# Antibody Fv variants against an XRE-family helix-turn-helix domain

The target is the XRE-family helix-turn-helix domain of a DNA-binding transcriptional regulator from Actinomycetes.

Target sequence: MPAPTPDLRALGVEVAHQRKERGWSIDRLAEATGVHRKTIIEIEAGRVAARISTLHGIAHALGVPLPDLVAPVCARHPKAVGRPTPLVEK

Starting Fv, numbered sequentially along each chain (H: and L: mark heavy and light residues, and target residues have no prefix): VH: QVQLQQSGPRLVRPSQTLSLTCAISGDSITRIGMAWSWIRQSPSRGLEWLGRTEYFGSWRNDYAVSVKSRITVNPDTSRNQFTLQLNSVTPEDTALYYCARLPLSYKPSARHYWGQGTLVTVSS VL: QSALTQPASVSGSPGQSITISCTGTSSNIGKSKRITWYQQHPDKAPKVLLYYRNKRPSGVSSRFSGSKSGNTASLTISGLQAEDQADYHCSSFSSSPEVVFGGGTKLTVL

This is the structural model for those sequences.
């Protein structure tokens, strides 16, 4: 079976949240990471799958663990085929 | 060992500018990932974060909304210190003022340091 | 006044466990990973007990632990000792660029 698609929108929401906790603008994060501001915008919108090297630089600049920053990509994966799903699903 | 040493006047008249200095030993003010911060404490309002300056390739400041129109935090790399300027003070600004180095990182090696505190009275 | 709500005082006897609450909103406690607890003895600067919700700095006793549920962060002190008598403050980053504090809690050891 193919792996579930990573939730890039959830990643982008987390990047934006951590940036805003620092009081940083998109331009400030771009300056701190050396990443172009357009790329930061697209990451936060979930429109691009950033390289691990880019996400590492973002996590370092924001002072958060890289695992915590990227954890949202797997948080909402679909259930595996072949198992019954209860009507009330978490 | 990191130490923060505060200096500045303890009595300031209303409408004047409160200026405090925090001198750093055992660390560099340009150390990345550190918030060089001012916090004050009063019996009526408890601890109140005023603002910070942070170096990450360039200097950035953030200020509490309540004082944003009146506050400046200035780093001075040549003297390895940072200052608080609070303009147009009133008796409501009477408090014990602390400087602090507050890490912006989760890592356990990042340690918090506080100055000794300066009680500033604003009164005629 | 305070953006975060703490009880004004709590008390306990030596050896007991006590919990101090810190309640805010989703934007300053609920979503924040940067919650800090401070201990402050009289005439002293605050000292960090916990940061990043529940991490202890080197030299802080394992009797201090932190948790969060919804918009409430909690500091638990187990095995209460006389030296734990102090003021306790919580702080958090908000979704604006501010750090916000609770009003503080005076712990009395009976």
């Amino acid at each position: 079976m193919p792996a579930p698609t990573p939730d890039l929108r959830a990643l982008g929401v987390e990047v934006a949240h951590q940036r805003k906790e620092r009081g940083w603008s998109i331009d400030r994060l771009a300056e701190a990471t050396g990443v172009h501001r357009k790329t930061i915008i697209e990451i936060e919108a979930g429109r691009v799958a950033a390289r691990i090297s880019t996400l590492h630089g973002i996590a370092h600049a924001l002072g958060v663990p890289l695992p915590d920053l990227v954890a949202p990509v797997c948080a909402r994966h679909p259930k595996a085929v072949g198992r019954p799903t209860p009507l009330v699903e978490k | 060992q990191v130490q923060l040493q505060q200096s500045g006047p303890r009595l300031v008249r209303p409408s004047q500018t409160l200026s405090l200095t925090c001198a750093i030993s055992g660390d560099s003010i340009t150390r990345i990932g550190m918030a060089w911060s001012w916090i004050r404490q009063s019996p009526s309002r408890g601890l109140e974060w005023l603002g910070r300056t942070e170096y990450f390739g360039s200097w950035r400041n953030d200020y509490a909304v309540s004082v944003k129109s009146r506050i400046t935090v200035n780093p001075d790399t040549s003297r390895n210190q940072f200052t608080l300027q609070l303009n147009s003070v009133t008796p409501e600004d009477t408090a014990l003022y602390y400087c602090a180095r507050l890490p912006l990182s989760y890592k356990p090696s990042a340690r918090h340091y506080w100055g000794q505190g300066t009680l500033v009275t604003v009164s005629s | 006044q305070s953006a975060l709500t703490q009880p004004a005082s709590v008390s306990g006897s030596p050896g007991q466990s006590i919990t101090i609450s810190c309640t805010g909103t989703s934007s300053n406690i609920g979503k924040s990973k940067r919650i800090t607890w401070y201990q402050q003895h009289p005439d002293k600067a605050p000292k960090v007990l916990l940061y990043y919700r529940n991490k202890r700095p080197s030299g802080v006793s394992s009797r201090f632990s932190g948790s969060k549920s919804g918009n409430t962060a909690s500091l638990t002190i187990s095995g209460l000792q006389a030296e734990d008598q102090a003021d306790y403050h919580c702080s958090s980053f908000s979704s604006s660029p501010e750090v916000v504090f609770g009003g503080g809690t005076k712990l009395t050891v009976l």

All the structures and binding effects described here are computed, and none has been measured.

## H:Tyrosine 106 to glycine and L:arginine 34 to asparagine

H:Tyr106, in CDR-H3, makes a main-chain hydrogen bond with Gly63 and lies against Val64 and Pro65. L:Arg34, in CDR-L1, hydrogen-bonds to the Leu62 backbone but sits near the like-charged Arg22.

Together the substitutions are predicted to destabilize the complex, so the starting design remains the incumbent, the best so far. The mutant has no reliable docking geometry. Glycine removes the ring and asparagine shortens the reach, and either could be responsible.

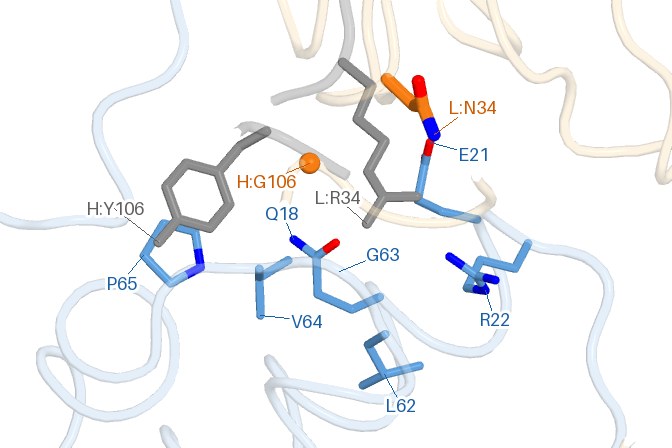
H:Tyrosine 106 to glycine and L:arginine 34 to asparagine near Arg22 and Leu62 to Pro65, with old side chains gray, new ones orange and target residues blue. Throughout, dashed lines are the polar contacts of just the one model drawn; the discussion ignores those that don't recur across predictions.

## H:Tyrosine 106 to phenylalanine

This substitution removes only the hydroxyl from the ring covering Val64 and Pro65. Predicted binding is essentially unchanged, and the incumbent keeps its tyrosine.

H:Phe106 preserves the main-chain bond and rests on Gly63, Val64 and Pro65, which suggests that the hydroxyl contributes little.

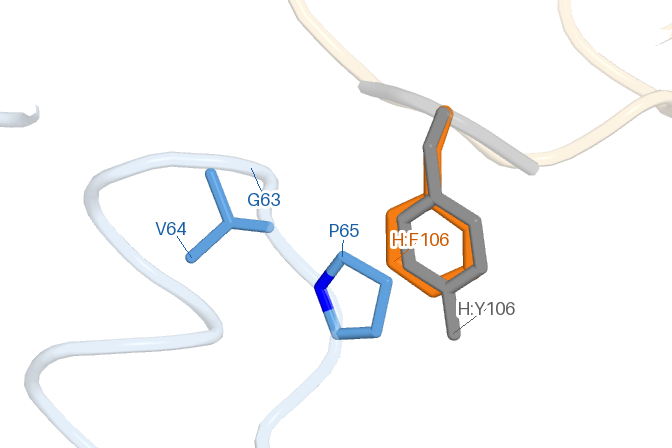
H:Tyrosine 106 to phenylalanine, with Gly63, Val64 and Pro65.

## H:Phenylalanine 56 to tyrosine and L:tyrosine 52 to glycine

H:Phe56, in CDR-H2, nestles against Trp24, Ala32 and Ala61, while its backbone hydrogen-bonds to Arg28. L:Tyr52, in CDR-L2, touches Pro65 and hydrogen-bonds to Asp68.

The predicted effect is negative, and neither substitution is kept. The mutant cannot be placed with confidence. A hydroxyl may be unwelcome in the nonpolar patch, but losing the light-chain ring could equally explain the result.

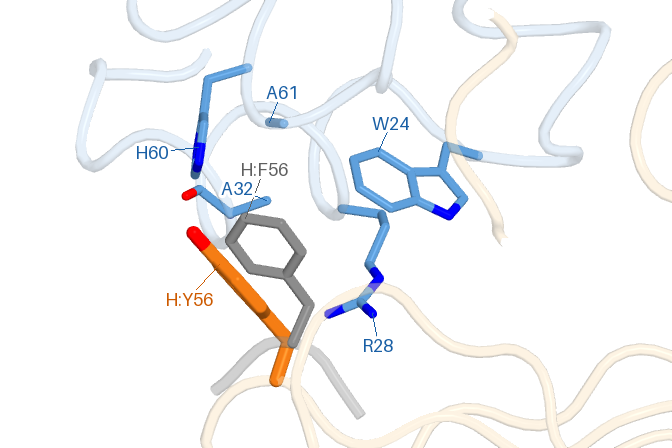
H:Phenylalanine 56 to tyrosine, overlaid on the incumbent's pose, with Trp24, Arg28, Ala32 and Ala61.

## L:Serine 96 to tyrosine

L:Ser96, in CDR-L3, only grazes Lys20. Tyrosine here is predicted to be deleterious, so serine stays. No dependable binding mode emerges, and it is only a guess that the ring crowds the loop or the target.

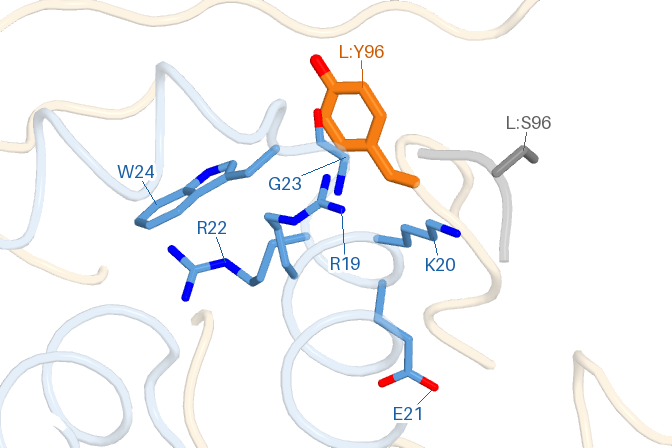
L:Serine 96 to tyrosine, overlaid on the incumbent's pose, beside the target stretch from Arg19 to Trp24.

## H:Leucine 104 to aspartate

H:Leu104, in CDR-H3, leans against Arg22, and aspartate puts an opposite charge beside that arginine. Predicted binding is reduced, and leucine is retained.

The model is too uncertain to show a salt bridge. Leucine probably suits the aliphatic stem of Arg22, whereas a carboxylate would have to shed water without necessarily reaching the charged tip.

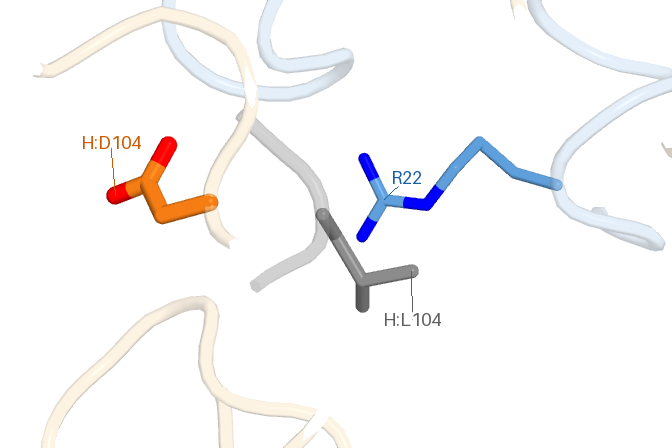
H:Leucine 104 to aspartate, overlaid on the incumbent's pose, with Arg22.

## L:Serine 32 to tyrosine

L:Ser32, in CDR-L1, makes glancing contact with His17 and Glu21. Enlarging it to tyrosine has a negative predicted effect, and the incumbent stands. Space may be limited beside this target helix, although there is no trustworthy pose to confirm that.

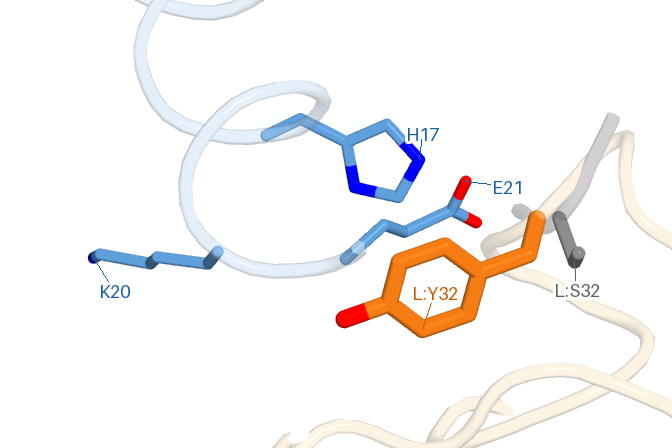
L:Serine 32 to tyrosine, overlaid on the incumbent's pose, with His17, Lys20 and Glu21.

## H:Tyrosine 106 to lysine

Here the ring on Val64 and Pro65 gives way to a flexible, positively charged chain. The substitution is predicted to destabilize the complex and is dropped. Its contacts are unresolved, but lysine presumably covers this nonpolar surface less well than a flat ring.

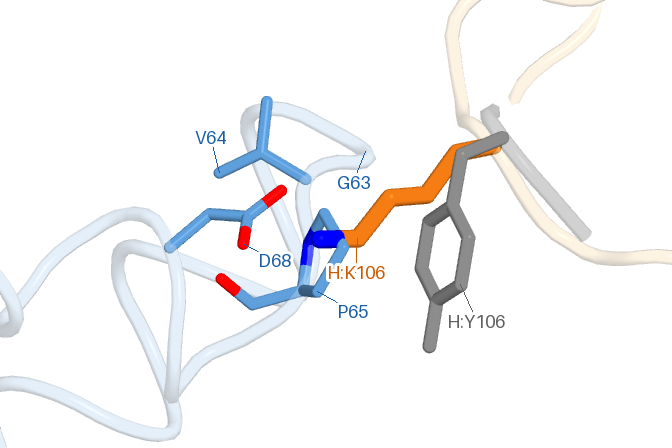
H:Tyrosine 106 to lysine, overlaid on the incumbent's pose, with Gly63, Val64, Pro65 and Asp68.

## H:Tyrosine 106 to glutamate

Glutamate brings a negative charge to the same site over Val64 and Pro65. Predicted binding is reduced, leaving tyrosine in place.

This mutant also lacks a well-defined pose. Since both charges are disfavored and phenylalanine is tolerated, the likely problem is the loss of nonpolar packing.

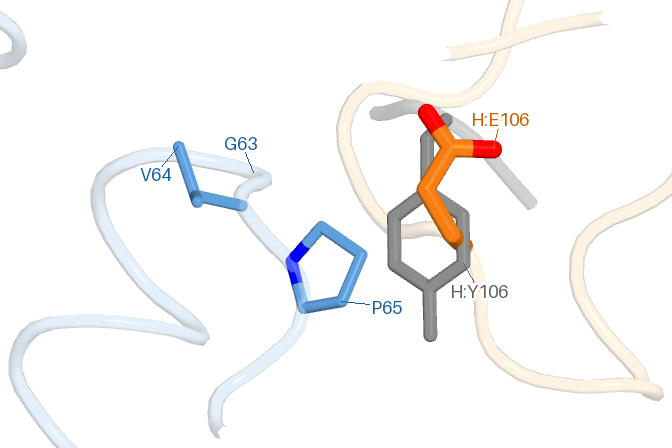
H:Tyrosine 106 to glutamate, with Gly63, Val64 and Pro65.

## L:Arginine 34 to tyrosine

Replacing L:Arg34 removes a positive charge near Arg22, along with the side chain that bonds to the Leu62 backbone. The change is predicted to be deleterious, and arginine stays.

No new contacts can be assigned reliably. Arginine's reach and hydrogen bonding may be worth more than relief from repulsion, or the ring may simply fit poorly.

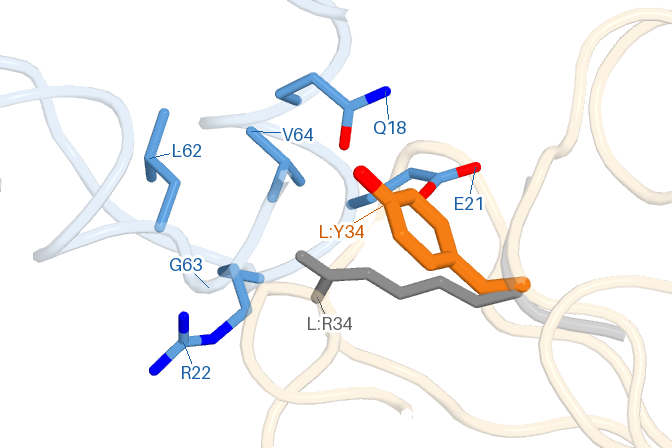
L:Arginine 34 to tyrosine, overlaid on the incumbent's pose, with Gln18, Glu21, Arg22 and Leu62.

## H:Arginine 60 to histidine and L:phenylalanine 93 to isoleucine

H:Arg60, in CDR-H2, lies against Arg28, bringing like charges together. L:Phe93, in CDR-L3, rests on Glu21. With both replaced, predicted binding is improved, and this mutant becomes the incumbent.

H:His60 touches Gly23 and hydrogen-bonds to its backbone. L:Ile93 maintains the contact with Glu21, which L:Pro97 now touches too. Trading repulsion for a hydrogen bond is a plausible explanation, but neither substitution is tested alone, so the credit belongs to the pair.

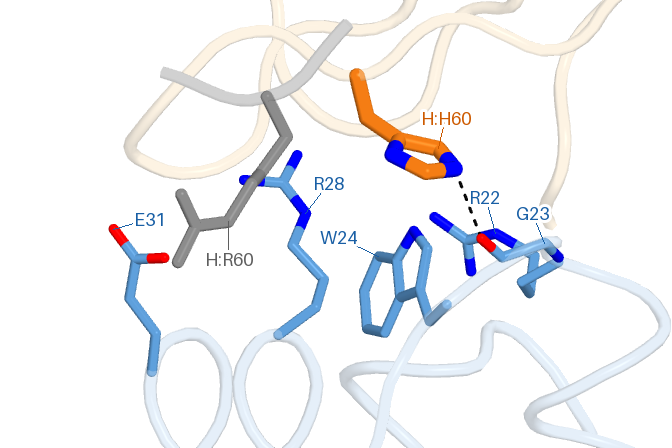
H:Arginine 60 to histidine, with Gly23, Trp24 and Arg28.

## H:Tyrosine 106 to methionine and L:proline 97 to tyrosine

In the new incumbent, H:Tyr106 covers Gly63, Val64 and Pro65, and L:Pro97, in CDR-L3, sits against Glu21 and Gly23. The predicted effect of replacing both is strongly negative, and the pair is discarded.

The mutant finds no convincing placement. Methionine lacks a flat face, and tyrosine adds bulk while removing proline's constraint on the loop, but their contributions cannot be separated.

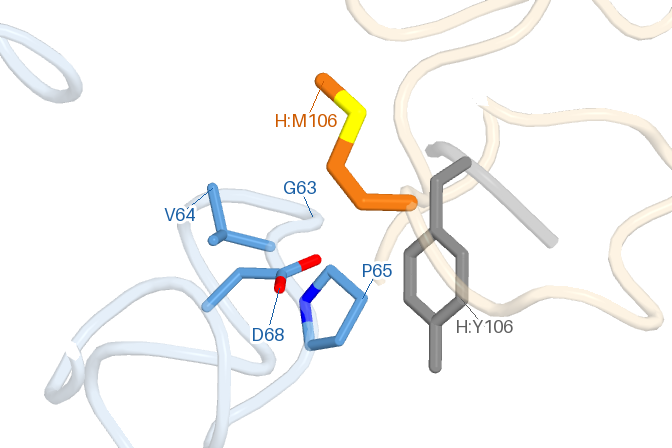
H:Tyrosine 106 to methionine, with Gly63, Val64, Pro65 and Asp68.

## H:Glycine 57 to alanine and H:leucine 104 to arginine

H:Gly57, in CDR-H2, just brushes Arg28 and Glu31, while H:Leu104 lies on Arg22. These substitutions are predicted to destabilize the complex severely, and neither is carried forward.

Without a credible pose, the cause is uncertain. Arginine could repel Arg22 and, like aspartate, gives up leucine's nonpolar contact. Alanine might also strain a turn that needs glycine.

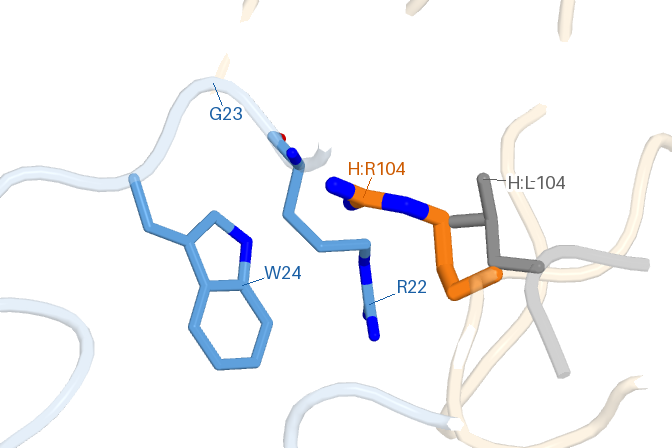
H:Leucine 104 to arginine, overlaid on the incumbent's pose, with Arg22, Gly23 and Trp24.

## L:Serine 95 to glycine

L:Ser95, in CDR-L3, is in only marginal contact with His17, Lys20 and Glu21. Removing its side chain is predicted to be beneficial, and glycine joins the incumbent.

The L:Gly95 backbone now hydrogen-bonds to Glu21, perhaps because the loop can bend or approach more closely. That apparently outweighs losses elsewhere: H:Glu54 gives up a hydrogen bond to Trp24, H:Tyr106 its packing against Gly63, and L:Pro97 its contact with Glu21.

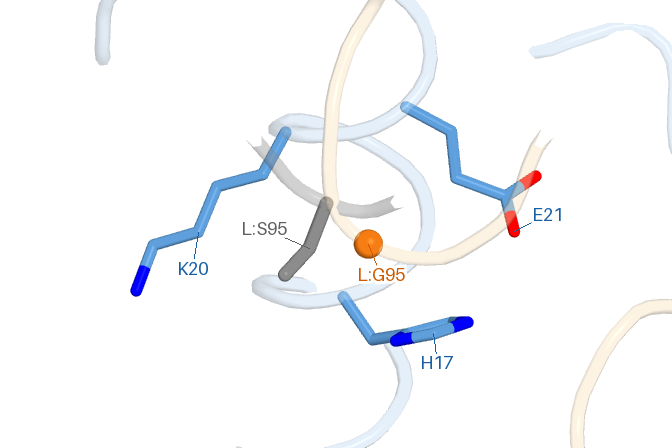
L:Serine 95 to glycine, with His17, Lys20 and Glu21.

## H:Glutamate 54 to tryptophan

H:Glu54, in CDR-H2, forms a salt bridge with Arg22, and tryptophan offers a ring that could stack on an arginine instead. Predicted binding is sharply reduced, so glutamate remains.

The mutant's position on the target is poorly determined. It has probably lost an important charge pairing, and the indole may also be too bulky.

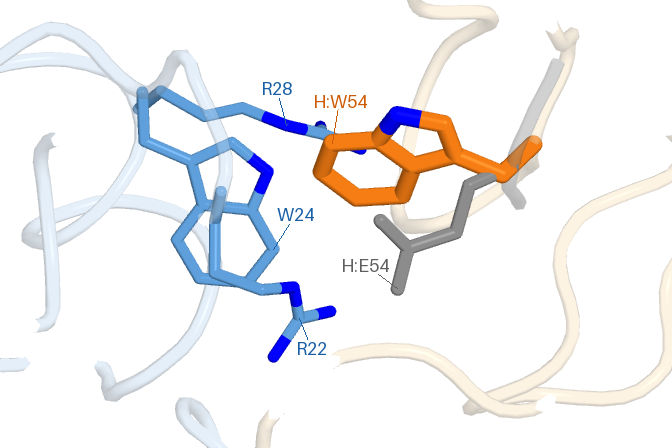
H:Glutamate 54 to tryptophan, overlaid on the incumbent's pose, with Arg22, Trp24 and Arg28.

## H:Glycine 33 to asparagine

H:Gly33, in CDR-H1, has no consistent contact with the target. Asparagine here is predicted to stabilize the complex, and the mutant takes over as incumbent.

H:Asn33 hydrogen-bonds to Arg22. Meanwhile H:Glu54 regains its bond to Trp24, and H:His60 settles against Arg28. The short amide seems to give Arg22 an extra partner and may help seat the neighboring CDR-H2.

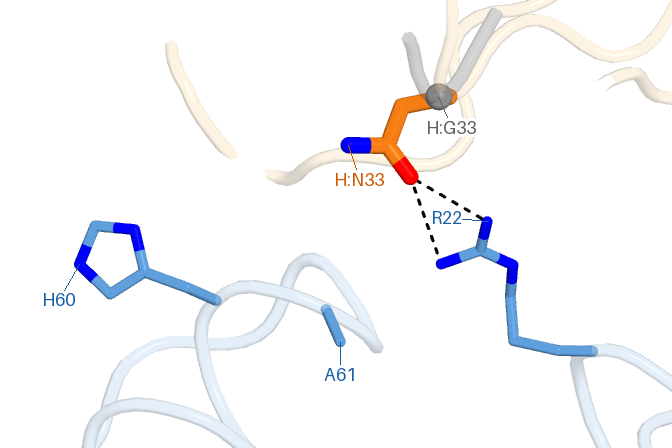
H:Glycine 33 to asparagine, with the target's Arg22, His60 and Ala61.

## The final design and what the target favors

The best design carries H:Asn33, H:His60, L:Ile93 and L:Gly95. Its predicted binding is greatly improved over the start, although the modelled interface is only moderately confident.

Final sequence: VH: QVQLQQSGPRLVRPSQTLSLTCAISGDSITRINMAWSWIRQSPSRGLEWLGRTEYFGSWHNDYAVSVKSRITVNPDTSRNQFTLQLNSVTPEDTALYYCARLPLSYKPSARHYWGQGTLVTVSS VL: QSALTQPASVSGSPGQSITISCTGTSSNIGKSKRITWYQQHPDKAPKVLLYYRNKRPSGVSSRFSGSKSGNTASLTISGLQAEDQADYHCSSISGSPEVVFGGGTKLTVL

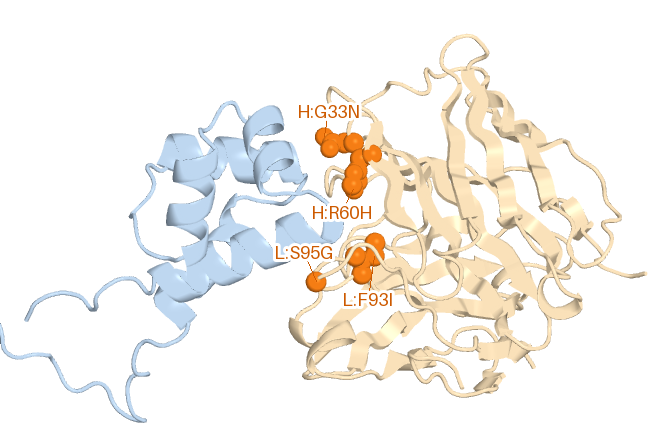
The whole final complex, with the target pale blue, the binder pale orange and side chains that differ from the start as orange spheres.

The predictions favor a binder that surrounds Glu21 and Arg22. Arg22 takes a carboxylate from H:Glu54, an amide from H:Asn33 and nonpolar cover from H:Leu104, while H:Arg52 bonds to the backbone of both target residues. Glu21 pairs with the positive L:Arg34, which also holds the Leu62 backbone, and rests against L:Ile93. Glycine is preferred to serine at L:95, where the main chain bonds to His17 and Glu21.

The nonpolar patches appear to suit rings: H:Phe56 against Trp24, Ala32 and Ala61, tyrosine or phenylalanine at H:106 over Val64 and Pro65, and L:Tyr52 on Pro65. H:His60 offers a largely neutral hydrogen-bonding group to Gly23 beside Arg28, and the basic L:Lys33 and L:Arg53 complement Glu14 and Asp68.

The predictions argue against charge at H:104 or H:106, against tyrosine in place of the small serines at L:32 and L:96, and against trading H:Glu54 or L:Arg34 for a bulky aromatic.